Side-chain changes in a minibinder against a Phascolarctobacterium cold-shock protein

The target was a cold-shock protein from Phascolarctobacterium: MFLIGKIRWFRDDKGFGFIARRWGPDIYVHYASVQAEGYRTLHKGQHVCFEIARGKKGLVAINVLPLDMLPLDDPQTADIAANMADFEFL

The starting design was a 94-residue minibinder: MIEATINVARDDGIIKASVYANGKRNVIESKDKKKIAEFIKKAIDGVRPELVVKDGKSYIIVYSKKTGEELAEILLDEEDDEDNWEQYVILVEQ

Predicted structure:
Amino acid sequence: MFLIGKIRWFRDDKGFGFIARRWGPDIYVHYASVQAEGYRTLHKGQHVCFEIARGKKGLVAINVLPLDMLPLDDPQTADIAANMADFEFL
Amino acid sequence: MIEATINVARDDGIIKASVYANGKRNVIESKDKKKIAEFIKKAIDGVRPELVVKDGKSYIIVYSKKTGEELAEILLDEEDDEDNWEQYVILVEQ
């Protein structure tokens, strides 16, 4: 199920970083898990939606989508954007 | 028993760590390896972290205060051809 988080830091040269959540451990994210064509980096403070999977070294983010790239004219995603204020806690 | 999750990454000499335990998240970024050990000690009740050097590389060995058991061996130095992050999930007897 989709979760909302904020990029705590992202290392451009290796293409990975961590997502901070309201609850639970920080979650590893690699740029290859981002669901936007040609999108090869994330930035500190950027809000994302994602799902959690179990990776080899621990929990990882999959199906990652930056919230500024959500298709807000799509009813399935508009509710996520409307609730972003709840995730400014980080 | 408490569960603690430790995430550690290494980025150009900077050690970036987070600990989630008892519903609280603590984070640090530092080049000072002793500060990382002190951070872990403060973030997790019942552990005794120890900074050591093995084979020319720095580690923090996390011991249980109660049992003396080694709970984690955290690499602090960057390695070539690695993504330079690890996650440790430890169970700490109180």

Every structure and outcome here was computed, and none was measured.

1. With leucine in place of Glu78 and glutamate in place of Trp85, the first variant badly underperformed the starting design in silico. The binder's Glu78, in a loop, had formed a salt bridge with target Arg11, while Trp85, on strand 7, had rested against target Phe16, Phe18, Tyr28 and Lys57. No reliable pose emerged. A carboxylate probably suited that aromatic patch poorly, though removing the bridge may also have mattered.

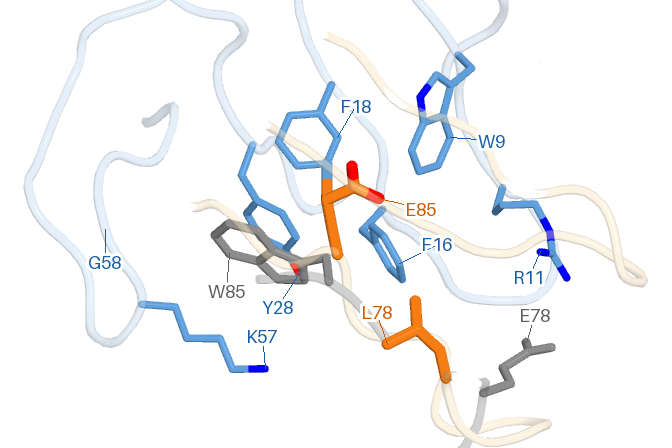
Glutamate in place of Trp85 and leucine in place of Glu78 (old side chains gray, new orange), with target Arg11, Phe18 and Tyr28 in blue. Here and below, any dashes link polar atoms that lie close in one sampled model; the discussion ignores those that don't recur across predictions.

2. Arginine in place of both Ser18 and Asn84 underperformed the start by a wide margin. Binder Ser18, on strand 2, had only grazed target Asp26, as the loop residue Asn84 had target Arg11 and Phe16. The complex could not be modelled with confidence, and such faint contacts did not explain the loss.

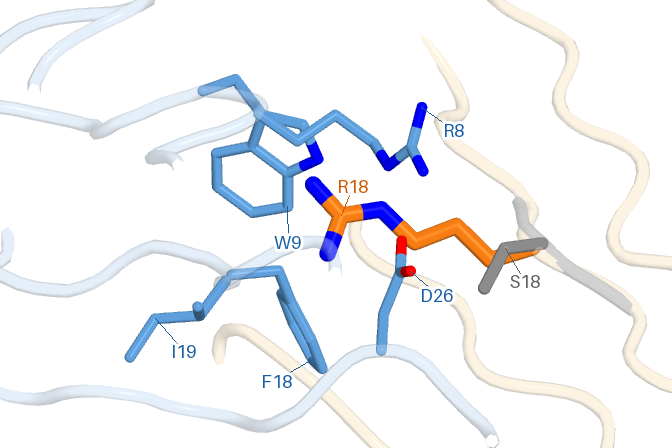
Arginine in place of Ser18, laid onto the earlier design's pose, with target Arg8, Trp9 and Asp26.

3. A variant with phenylalanine in place of Ala9, tyrosine in place of Lys16 and phenylalanine in place of Trp85 underperformed the start. Binder Ala9 and Lys16, on strands 1 and 2, had both leaned on target Trp9. The new pose was uncertain, but a ring at position 9 may have crowded that spot, and a smaller ring at 85 may have covered less of the aromatic patch.

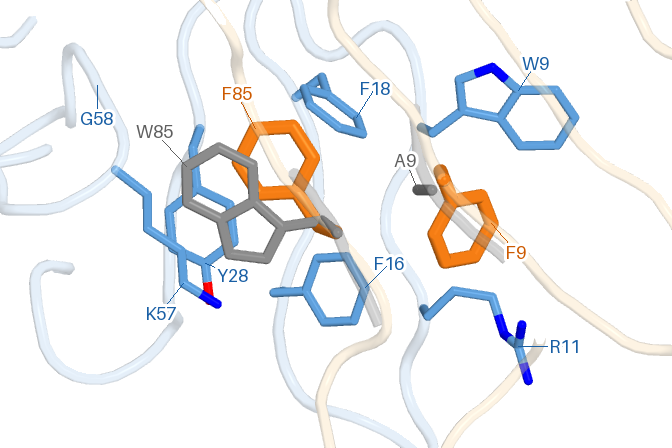
Phenylalanine in place of Trp85 and Ala9, with target Trp9, Phe16, Phe18 and Tyr28.

4. Putting leucine in place of Tyr20 and tryptophan in place of Glu78 made the design underperform in silico. From strand 2, binder Tyr20 had lain against target Gly24 and Pro25 and hydrogen-bonded to the glycine's backbone. Leucine's side chain could not supply that bond, nor tryptophan the salt bridge to target Arg11. Either loss was a plausible cause, and no dependable pose was obtained.

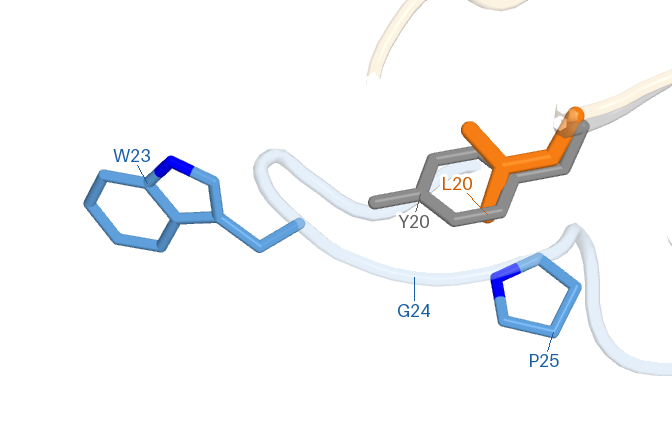
Leucine in place of Tyr20, with target Trp23, Gly24 and Pro25.

5. Phenylalanine in place of Lys16, with serine in place of Arg25, outperformed the start and became the best design so far. The binder's new Phe16 kept the contact with target Trp9, now ring against ring. On strand 3, Arg25 had bonded to target Asp26 and the Arg21 backbone but sat near the like-charged Arg8, whereas serine only skimmed the target. Binder Ala9 gained contacts with target Phe16 and Phe18, while two polar links to target Arg11 disappeared. Better aromatic packing, less repulsion or both may have helped.

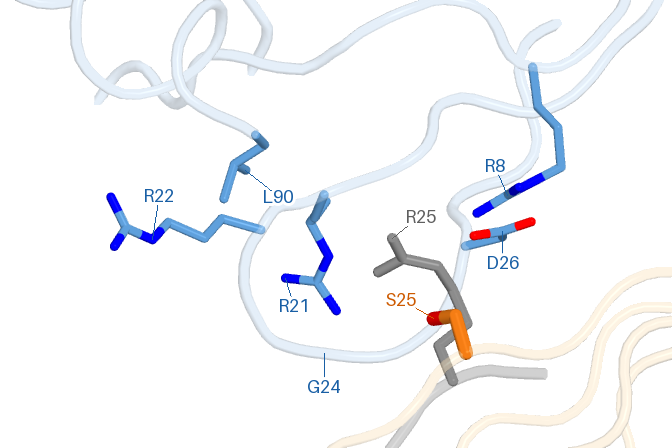
Serine in place of Arg25, with target Arg8, Arg21 and Asp26.

6. Next came glutamate in place of Asp12, histidine in place of Ser18 and tyrosine in place of Ser25, which together underperformed variant 5. Binder His18 kept serine's hydrogen bond to target Asp26 and also reached Arg8, Trp9 and Phe18. The tyrosine settled against target Pro25 and Asp26, and the loop glutamate approached the like-charged target Asp13. Repulsion or crowding may have outweighed the added contacts.

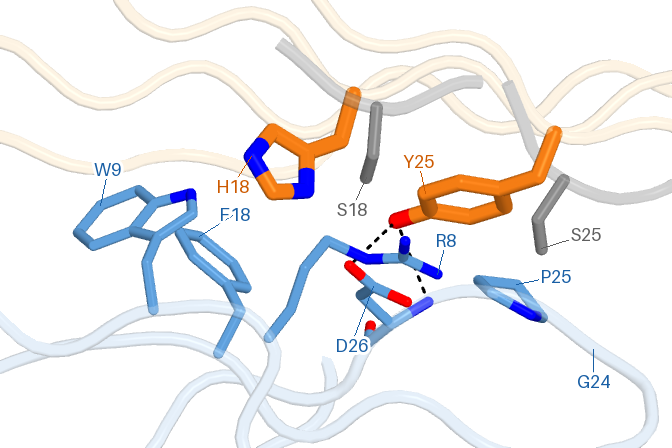
Tyrosine in place of Ser25 and histidine in place of Ser18, with target Trp9, Pro25 and Asp26.

7. With asparagine in place of Ala9 and arginine in place of Tyr20, the design heavily underperformed variant 5. The binder could not be placed reliably. Its alanine had nestled among target Trp9, Phe16 and Phe18, probably a poor setting for a larger, polar amide, and arginine may have failed to reproduce tyrosine's fit on target Gly24 and Pro25.

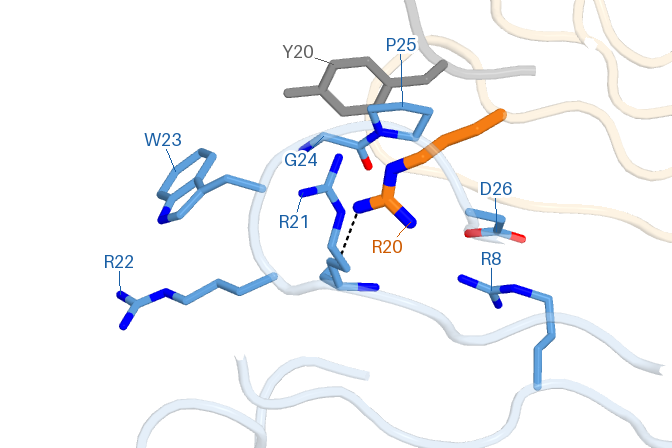
Arginine in place of Tyr20, with target Arg8, Gly24 and Pro25.

8. Lysine in place of Arg10, glutamate in place of Asp12 and arginine in place of Glu86 outperformed variant 5 in silico, and all three were carried forward. Binder position 10 still only brushed target Phe16. The longer Glu12 formed a salt bridge with target Arg11, despite lying near target Asp13, and Arg86 on strand 7 turned a glancing contact with target Lys57 into packing. No single change could be credited.

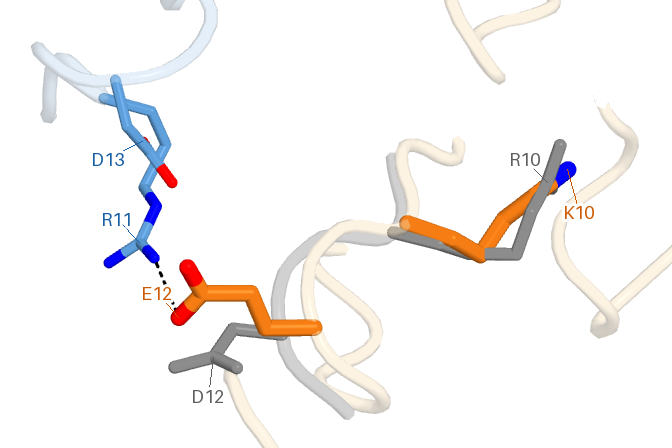
Glutamate in place of Asp12 and lysine in place of Arg10, with target Arg11 and Asp13.

9. A variant with lysine in place of both Ala9 and Glu82 greatly underperformed the best design so far. Of the three target rings that alanine had touched, binder Lys9 kept only Phe16, and binder Trp85 came away from target Phe18. In its loop, Lys82 traded a salt bridge with target Lys57 for contacts with target Tyr28 and His30. Disturbed aromatic packing seemed a likely cause.

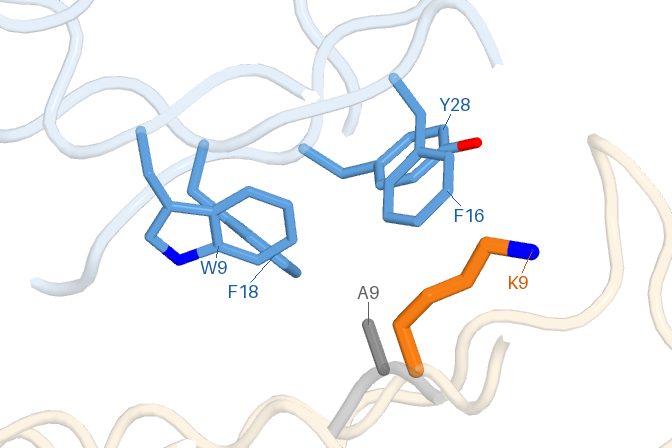
Lysine in place of Ala9, with target Trp9, Phe16, Phe18 and Tyr28.

10. Tyrosine in place of Phe16 and leucine in place of Ser18 roughly matched variant 8, which remained the best design so far. The tyrosine stayed on target Trp9 and hydrogen-bonded to target Arg11. Leucine gave up serine's bond to target Asp26 but reached target Phe18, while binder Ala9 lost touch with target Trp9. The gains and losses may have cancelled.

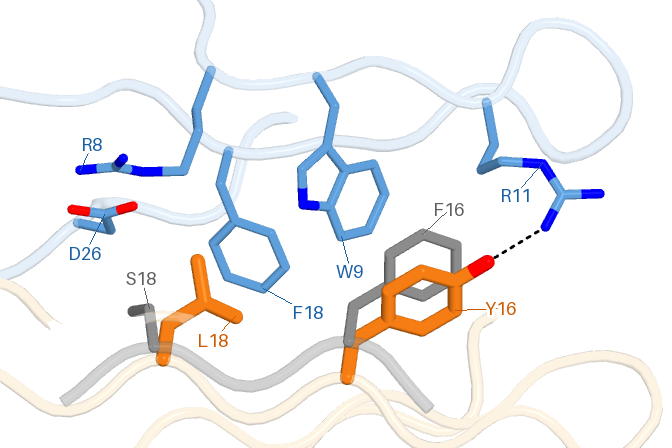
Leucine in place of Ser18 and tyrosine in place of Phe16, with target Trp9, Arg11, Phe18 and Asp26.

11. Given arginine in place of Ala9 and histidine in place of Phe16, the binder severely underperformed variant 8. Both original side chains had sat against target Trp9, and the variant yielded no trustworthy pose. A long cation and a more polar ring were presumably poor partners for that nonpolar surface.

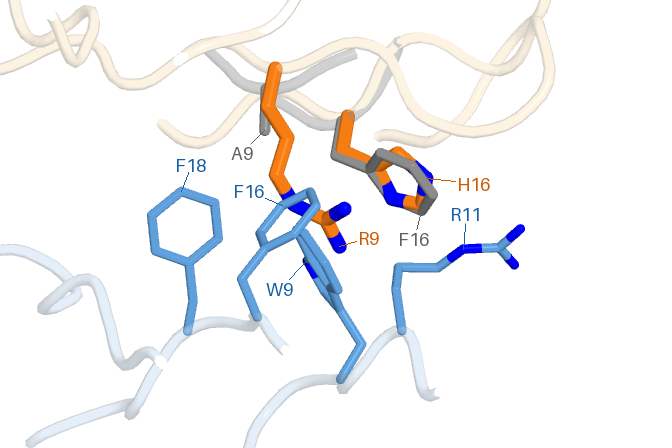
Arginine in place of Ala9 and histidine in place of Phe16, laid onto the earlier design's pose, with target Trp9, Arg11 and Phe18.

12. Glutamate in place of Val53 performed about level with variant 8 and was not kept. Neither side chain at this strand 4 position made lasting contact with the target, which probably explained the indifference.

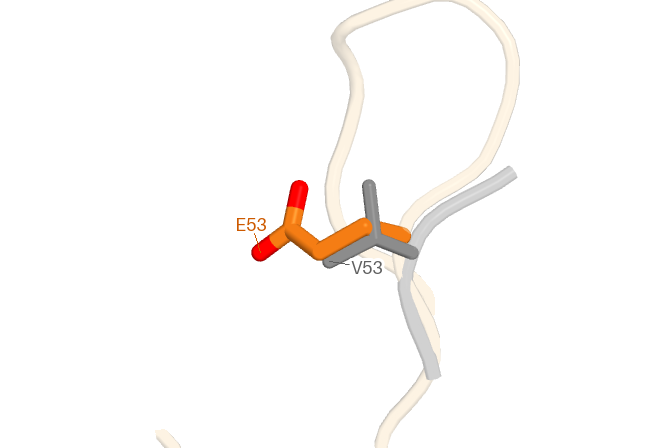
Glutamate in place of Val53, with no target residue near enough to draw.

13. Aspartate in place of Glu12, tyrosine in place of Phe16 and alanine in place of Lys35 made little difference in silico, so variant 8 stood. Binder Asp12 lost the salt bridge to target Arg11, while Tyr16 again hydrogen-bonded to that arginine. Position 35, on helix 1, had no persistent target contact either way. The Glu12 bridge therefore looked dispensable, or at least replaceable.

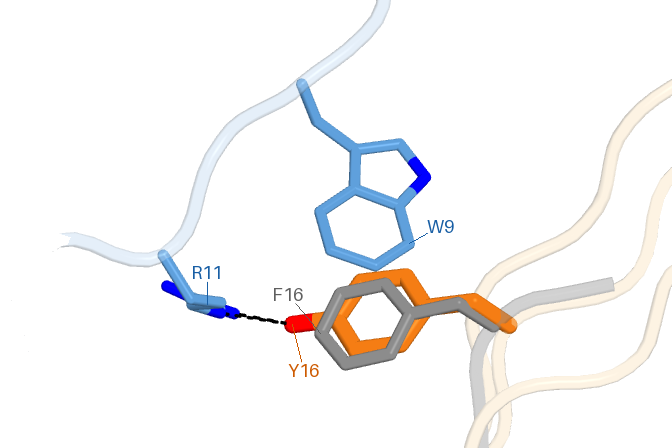
Tyrosine in place of Phe16, with target Trp9 and Arg11.

14. On its own, aspartate in place of Ile14 outperformed variant 8, giving a new best design so far. The isoleucine on strand 2 had made no stable contact, whereas aspartate took over the salt bridge to target Arg11 from binder Glu12. Binder Asp83 also came to rest on target Phe16. The strand may have presented a carboxylate to the arginine better than the loop had.

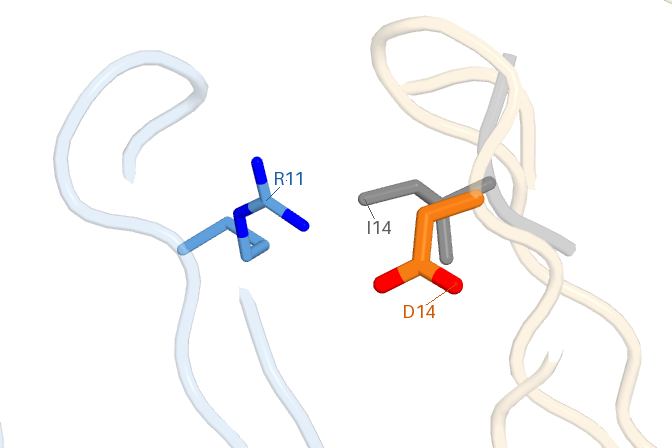
Aspartate in place of Ile14, with target Arg11.

15. Lysine in place of Glu82 was on a par with variant 14 and was not carried forward. Both side chains only brushed target Lys14 and His30. This tolerance of reversed charge pointed to binder Lys9 as the main problem in variant 9, although Glu82 had held a salt bridge in that earlier background.

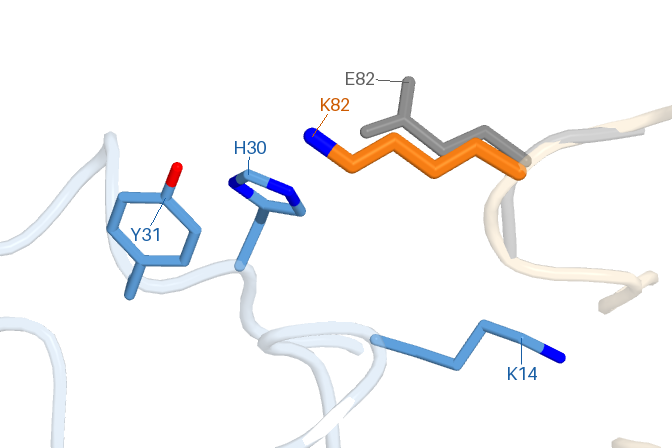
Lysine in place of Glu82, with target Lys14, His30 and Tyr31.

16. With phenylalanine in place of Ala9 and aspartate in place of Glu82, the design underperformed variant 14 by a large margin. Binder Phe9 touched target Trp9 and Phe16 but missed Phe18. Although Asp82 gained a salt bridge to target Lys57, those from binder Asp14 to target Arg11 and from binder Glu78 to target Lys14 vanished. The bulky ring had probably shifted the interface.

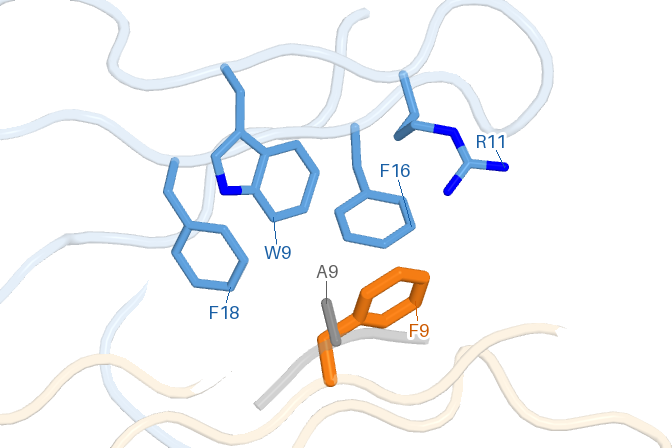
Phenylalanine in place of Ala9, with target Trp9, Arg11, Phe16 and Phe18.

Variant 14 was the best overall, far outperforming the start in silico with a confidently predicted interface. It carried Lys10, Glu12, Asp14, Phe16, Ser25 and Arg86 as its changes: MIEATINVAKDEGDIFASVYANGKSNVIESKDKKKIAEFIKKAIDGVRPELVVKDGKSYIIVYSKKTGEELAEILLDEEDDEDNWRQYVILVEQ

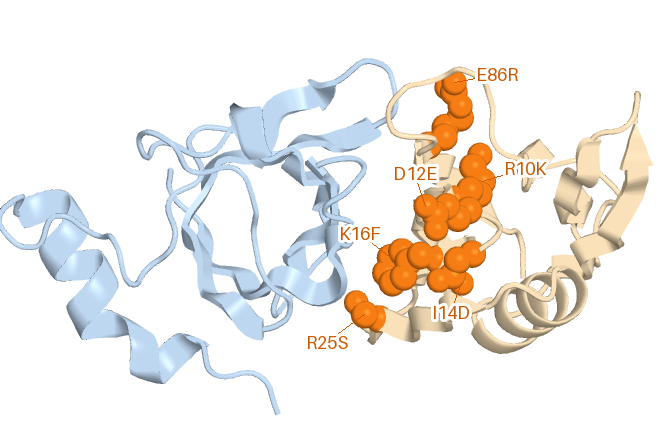
The final complex, with the target pale blue, the binder pale orange and the changed side chains as orange spheres.

The predictions favored a binder that fitted closely over the target's aromatic face of Trp9, Phe16, Phe18 and Tyr28. On the binder, that meant a small alanine at 9, an aromatic ring at 16 and tryptophan at 85, with Tyr20 lying on target Gly24 and Pro25. Binder Asn7 and Gln87 added hydrogen bonds to the target backbone but were never varied. Around this core, the favored design set acids against the target's basic residues: binder Asp11, Asp14 and Glu78 met target Arg11 and Lys14, and binder Asp81 and Asp83 met target Lys57. Only Asp14 had its benefit isolated.

The predictions argued most strongly against enlarging binder position 9, since every variant that did so underperformed, although always with other changes present. Variants that replaced Tyr20 or Trp85 also fared poorly, with the same caveat, whereas positions 53 and 82 each tolerated a change of charge.